The target is a replicative helicase inhibitor G39P N-terminal domain-containing protein from Holdemania, possibly one domain of it: MNKQETAKILAVIKQTYPAFYYRQSEDDIKKSVTLWQSLFEDDDAVIVGAALKSFIVSDASGYPPTPGQIKEKMRLIMHPDRLSEADAWQAVKIAMRNGIYGAEEEYAKLPEEVKRVCSVSDIRDWAKMDTEDINTVVQSNFLKGFRRRQEQLEQVAMLPSSVKRLISAQKDSVKEIEDKSC

The starting design is a helical minibinder of 71 residues: EEEFSRSRFREGLLLFILDPAEFAEEEFFEEFASLYLRFRDDPELQREFYRILQEARSGEEALERFKEVAR

Structure prediction before any mutation:
Amino acid sequence: MNKQETAKILAVIKQTYPAFYYRQSEDDIKKSVTLWQSLFEDDDAVIVGAALKSFIVSDASGYPPTPGQIKEKMRLIMHPDRLSEADAWQAVKIAMRNGIYGAEEEYAKLPEEVKRVCSVSDIRDWAKMDTEDINTVVQSNFLKGFRRRQEQLEQVAMLPSSVKRLISAQKDSVKEIEDKSC
Amino acid sequence: EEEFSRSRFREGLLLFILDPAEFAEEEFFEEFASLYLRFRDDPELQREFYRILQEARSGEEALERFKEVAR
Repeated sequence: MNKQETAKILAVIKQTYPAFYYRQSEDDIKKSVTLWQSLFEDDDAVIVGAALKSFIVSDASGYPPTPGQIKEKMRLIMHPDRLSEADAWQAVKIAMRNGIYGAEEEYAKLPEEVKRVCSVSDIRDWAKMDTEDINTVVQSNFLKGFRRRQEQLEQVAMLPSSVKRLISAQKDSVKEIEDKSC
Repeated sequence: EEEFSRSRFREGLLLFILDPAEFAEEEFFEEFASLYLRFRDDPELQREFYRILQEARSGEEALERFKEVAR
């Protein structure tokens, strides 16, 4: 999104929530445009606009959206085929049916989103457990990990290119330290 | 007749979706975004959508015409 497009987005927010912005100076507006443009630098303004309007029409709070709330709406719009928690768990349950002797084969068939939060060993071990433990403890822990991982990946995907490069450099440094610790 | 431009097309779509007079359900904006993602790299569909933006009298009319063209 360029600065002109960003200014249009912020103008709609100000028109929708005027009580929060009535004291903005021209300098305050320019600073907001610069900040929001940097946060949305790689984003398509039409998608940002659709996400903003979707937020506004569904909002019951009366508070203006943050950049993160708009990014979340964009994520939902841009990934309509996102694997649901129910579908992710169902894929794991199907894999467990042949998990004792076929864990490697069944794991290879799993969606990539599921592979990020479990291992071949998990499929094999879970296949040996009682159904009650699976449907309570294992399911709960899996869904928590799946939800967290999906949120992390989607948040990173929505970051500006400049911020993504900084995060990648930090990850490489942290990974070197953690590998030594483990 | 003005020459078609991709930048004017995108600006036109942005102004369309941000129009304060559009009182629509959340699903309208989701459907619009889905259609936009399918056609934003198709020059022939972009020309048709641009014409619809110039001719339509409401957002609902425009969306229905977008759906017909993209079918």

The site is largely helical. On the target, I9, V12, A45, V46, I47, G49, A50, V57, I77 and M78 form a nonpolar surface, accompanied by the polar E5, K8, D44, K53, S54 and K73. The binder meets it with its first two helices and the loop between them. Every structure and binding effect described here is a computational prediction, not a measurement. Each candidate is compared with the parent, the best design up to that point. Edited residues belong to the binder, and the residues they contact belong to the target.

The first candidate is I17F+F29Y. In the first helix, I17 lies against G49 and A50 and makes a backbone hydrogen bond to K53; in the second, F29 covers K53, S54 and V57. Here the pair lowers predicted binding and is dropped. Y29 keeps the same partners, whereas F17 trades G49 for V46, and three neighbouring contacts disappear. A ring at 17 may be too bulky for this close approach, though neither edit is isolated.

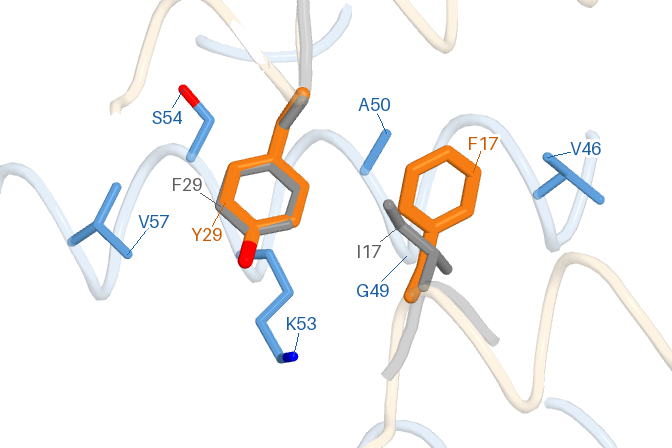
I17F+F29Y beside target V46, G49, A50, K53, S54 and V57, with old side chains gray, new ones orange and target residues blue. Here and below, any dashes link polar atoms that lie close in one sampled model; the description keeps to bonds found in a majority of the models.

In L18V+E22R, the original leucine reaches K8, I9, V12 and G49, while the loop glutamate only grazes K53. The pair makes predicted binding much weaker, and no reliable bound arrangement emerges. Valine may be too short to span the leucine's patch, and arginine may be repelled by K53.

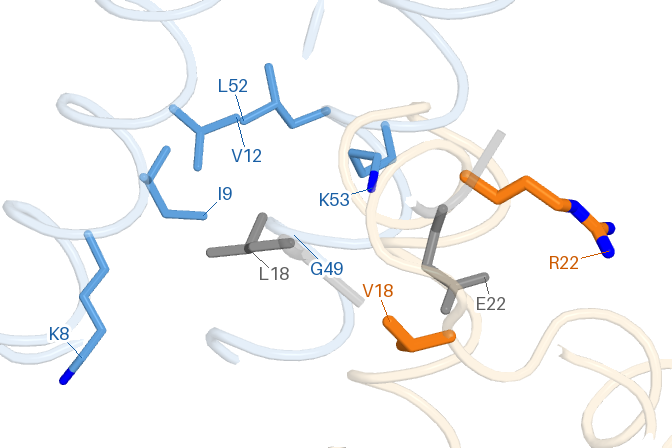
L18V+E22R overlaid on the parent's pose, near target K8, I9, V12, G49 and K53.

E30I replaces a second-helix glutamate that brushes I77. In its presence, predicted binding appears enhanced, and this candidate becomes the parent. I30 also touches I77 only lightly, and binder R10 loses its salt bridge to E5, so the contacts do not explain the gain. Removing a charge beside a nonpolar residue may help.

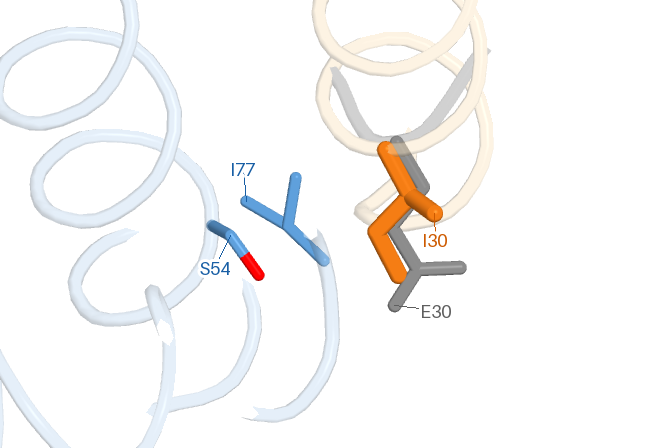
E30I with target S54 and I77.

F29K+A33I alters the ring over K53, S54 and V57 and an alanine resting on I77. Incorporating both is expected to reduce affinity sharply. The binder has no dependable placement, and the parent stands. Lysine would bring a like charge to K53, while isoleucine may crowd a space suited to a methyl group.

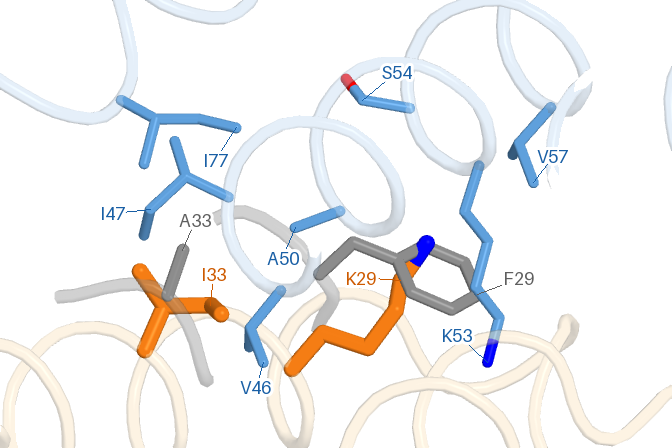
F29K+A33I near target A50, K53, S54, V57 and I77.

L13K+I17N+E25Q changes the leucine on V46, the isoleucine on G49 and A50, and a loop residue at the edge of V57. Placed in the parent, the trio shifts predicted binding very unfavorably and is discarded. With no trustworthy complex to inspect, the likeliest explanation is the cost of burying two polar groups against a nonpolar surface.

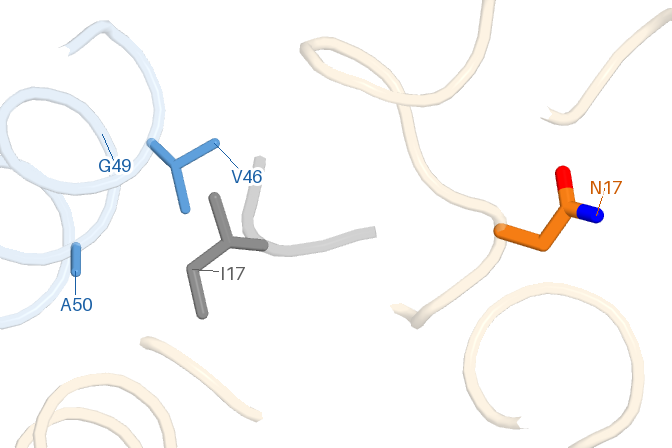
I17N overlaid on the parent's pose, beside target V46, G49 and A50.

L14F+R40K involves a first-helix leucine touching E5, A45 and V46, and an arginine paired with D44. Here the edits keep predicted binding about steady and are not retained. F14 adds K8 and I9 to its partners, but K40 makes no lasting contact, binder E11 loses its salt bridge to K8, and binder F32 stops packing on V46. Gains and losses may cancel.

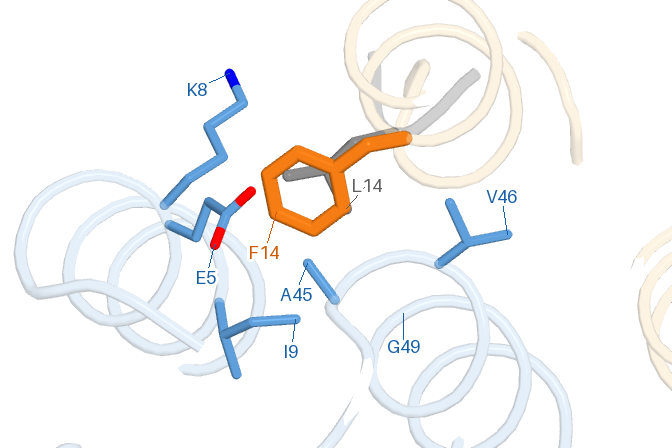
L14F among target E5, K8, I9, A45 and V46.

I30H revisits the isoleucine that skims I77. It makes predicted binding essentially no different, so I30 stays. Histidine packs against I77 and hydrogen-bonds to S54, yet these contacts bring no evident benefit. Since both residues fare better than glutamate, the position may chiefly prefer to avoid a negative charge.

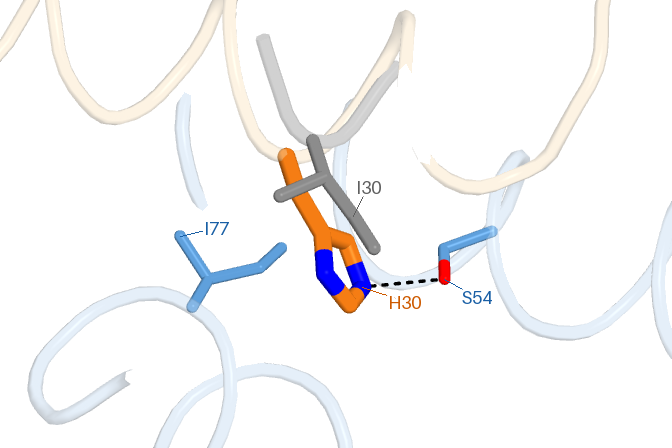
I30H with target S54 and I77.

E25I+F29Y changes the loop glutamate that just reaches V57 and the ring on K53, S54 and V57. In the presence of these edits, modelled binding appears unaffected, and the parent is unchanged. Both new residues keep the old contacts. Tyrosine thus seems acceptable at 29, which points to I17F as the likelier liability in the first candidate.

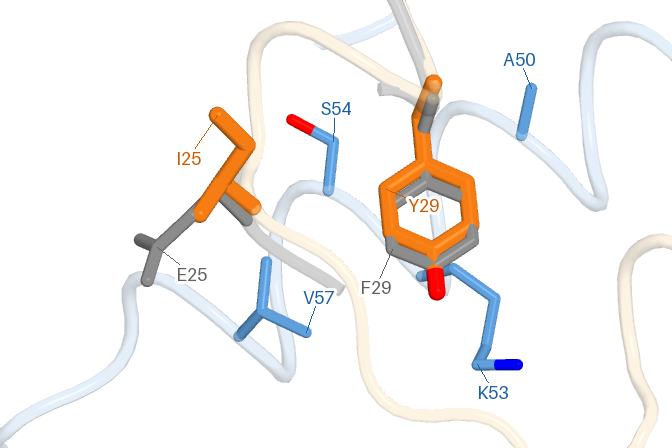
E25I+F29Y beside target K53, S54 and V57.

Y36E replaces a second-helix tyrosine that hydrogen-bonds to D44 and lies across D44, V46 and I47. Incorporating it is predicted to reduce affinity severely, and it is rejected. No credible bound structure remains, and here a single edit is responsible. Glutamate probably both uncovers the nonpolar pair and repels D44.

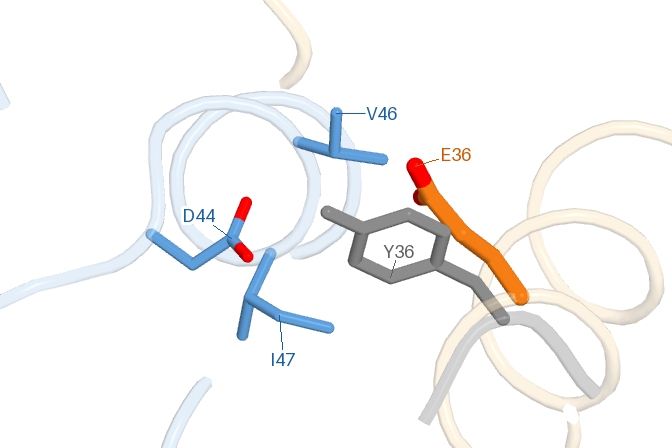
Y36E overlaid on the parent's pose, near target D44, V46 and I47.

L14F+E22F again alters the leucine on E5, A45 and V46, now with the loop glutamate bordering K53. In the parent, this pair leaves predicted binding about where it was and is not kept. F14 again reaches K8 and I9 as the contacts of binder E11 and F32 lapse, and F22 makes a backbone hydrogen bond to K53. The acid at 22 seems dispensable.

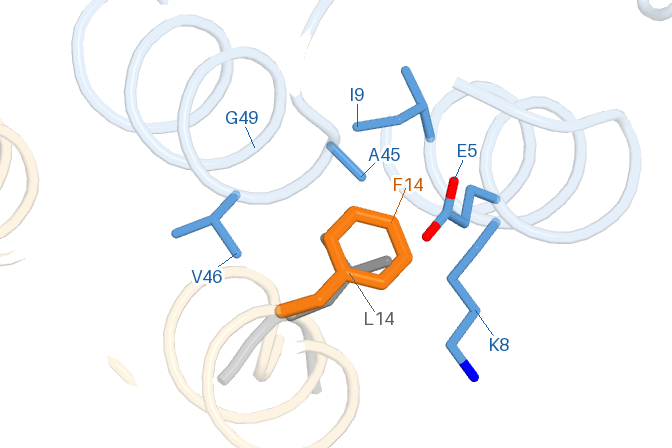
L14F beside target E5, K8, I9, A45 and V46.

I17V+Y36F trims a methylene from the residue on G49 and A50, and the hydroxyl from the tyrosine on D44, V46 and I47. Here the edits greatly lower predicted binding, leaving no well-supported pose, and are set aside. Valine may leave a gap, and phenylalanine cannot donate the hydrogen bond to D44. Either loss, or both, could be responsible.

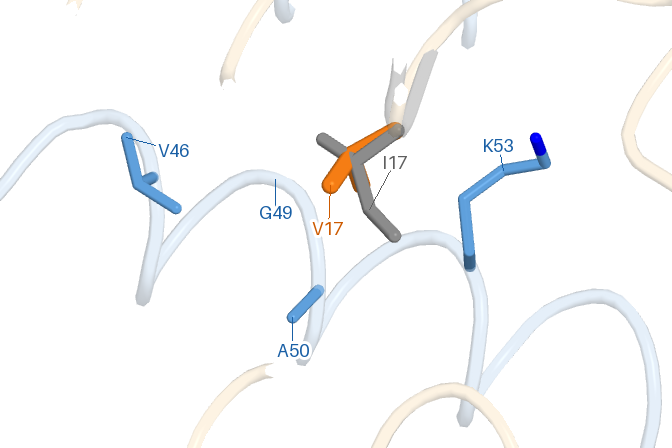
I17V beside target V46, G49, A50 and K53.

G12A+L14F+S34Q combines changes to a first-helix glycine with no steady target contact, the leucine on E5, A45 and V46, and a second-helix serine that grazes I77. Together they make predicted binding stronger, and all three enter the parent. Q34 packs on I77 and hydrogen-bonds to its backbone, F14 repeats its earlier gains and losses, and binder R10 forms salt bridges to E5 and D44. A12 makes no contact but may stiffen its helix. Because L14F appears in two neutral candidates, its companions plausibly contribute, although their shares are unknown.

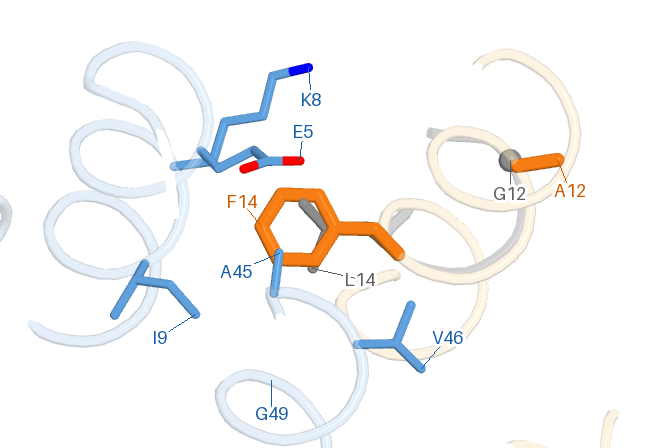
G12A+L14F with target E5, K8, I9, A45 and V46.

F29M+L37A replaces the ring on K53, S54 and V57 and a second-helix leucine seated on I47 and M78. In their presence, predicted binding appears greatly diminished, and neither is adopted. M29 keeps K53 and V57 but loses S54, A37 scarcely reaches I47 and leaves M78, and binder R10 parts from D44. Reduced nonpolar coverage at both positions is a plausible cause.

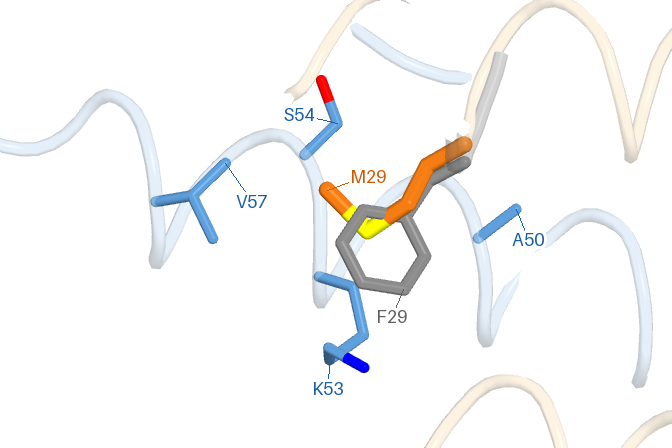
F29M beside target K53, S54 and V57.

L18Y+D19F+E26R alters the leucine on K8, I9, V12 and G49, a loop aspartate whose backbone bonds to K53, and a second-helix glutamate that hydrogen-bonds to S54 and pairs with K73. Incorporating all three is expected to reduce affinity drastically, so the parent remains. No convincing complex forms. Tyrosine may overfill the leucine's space, and the other edits remove acids near two target lysines, with R26 probably repelling K73.

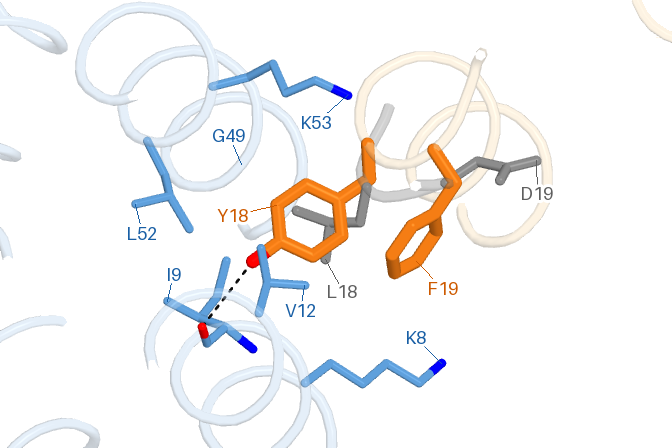
L18Y+D19F near target K8, I9, V12, G49 and K53.

E3K+F32L changes an N-terminal glutamate with no steady contact and a second-helix ring that now only brushes V46. Placed in the parent, the pair shifts predicted binding favorably and is carried forward. Neither new residue holds a target contact, and three binder contacts vanish: R10 with E5, F23 with V57, and F29 with S54. The interface does not account for this improvement.

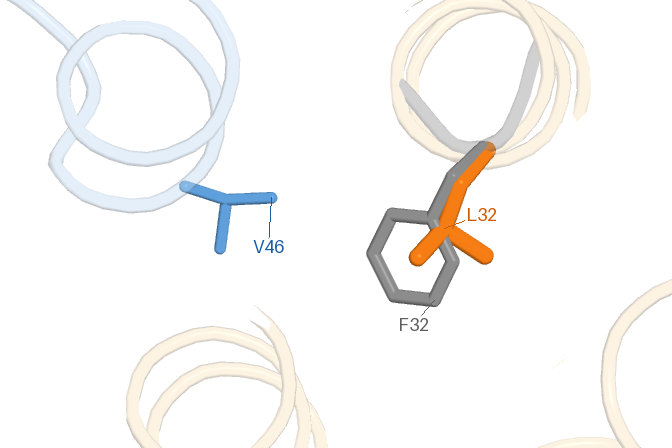
F32L with target V46.

A62V+F66V edits two fourth-helix residues, neither in steady contact with the target. Here the pair raises predicted binding and joins the parent. Both valines also stay clear of the target, so any benefit is presumably indirect, perhaps through the binder's own packing.

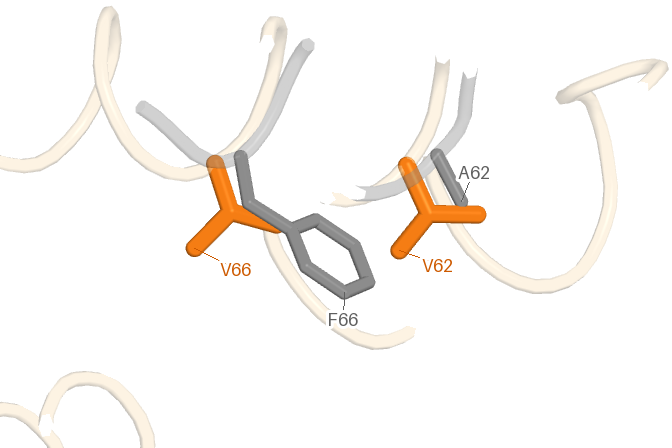
A62V+F66V, with no target residue near enough to be drawn.

This design is the best overall. It carries E3K+G12A+L14F+E30I+F32L+S34Q+A62V+F66V, has a confidently modelled interface, and is predicted to bind far better than the starting design.

Final sequence: EEKFSRSRFREALFLFILDPAEFAEEEFFIELAQLYLRFRDDPELQREFYRILQEARSGEEVLERVKEVAR

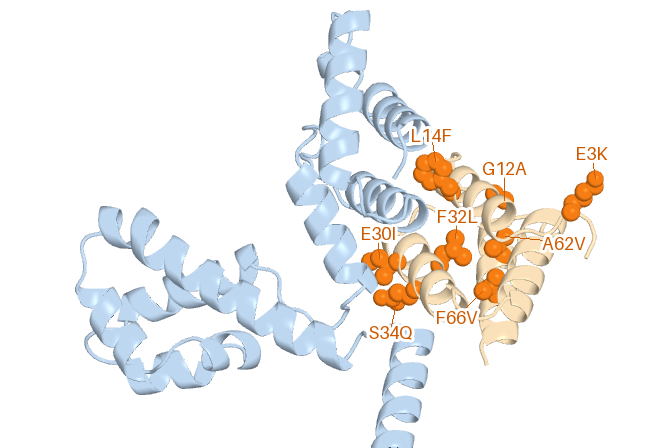
The final complex, with the target pale blue, the binder pale orange and the side chains that differ from the start as orange spheres.

The predictions favor a binder that covers the target's nonpolar surface with closely fitted side chains. On the first helix, this means L13 on V46, I17 over G49 and A50, L18 against I9 and V12, and leucine or phenylalanine at 14. On the second, it means an aromatic ring at 29 over K53 and V57, a small residue at 33, and L37 on I47 and M78. Tyrosine at 36 has the most direct support, apparently because it both covers V46 and I47 and hydrogen-bonds to D44. Around I77, the predictions favor isoleucine or histidine over glutamate at 30, and accommodate glutamine at 34.

The final model also retains the backbone hydrogen bonds from binder positions 17 and 19 to K53 and the pairing of E26 with K73, whereas the salt bridges of binder R10, E11 and R40 seem expendable. The changes to avoid, mostly inferred from combined edits, are resizing 17 or 18, shortening 37, putting polar groups at 13 or 17, and placing like charges opposite target D44, K53 or K73.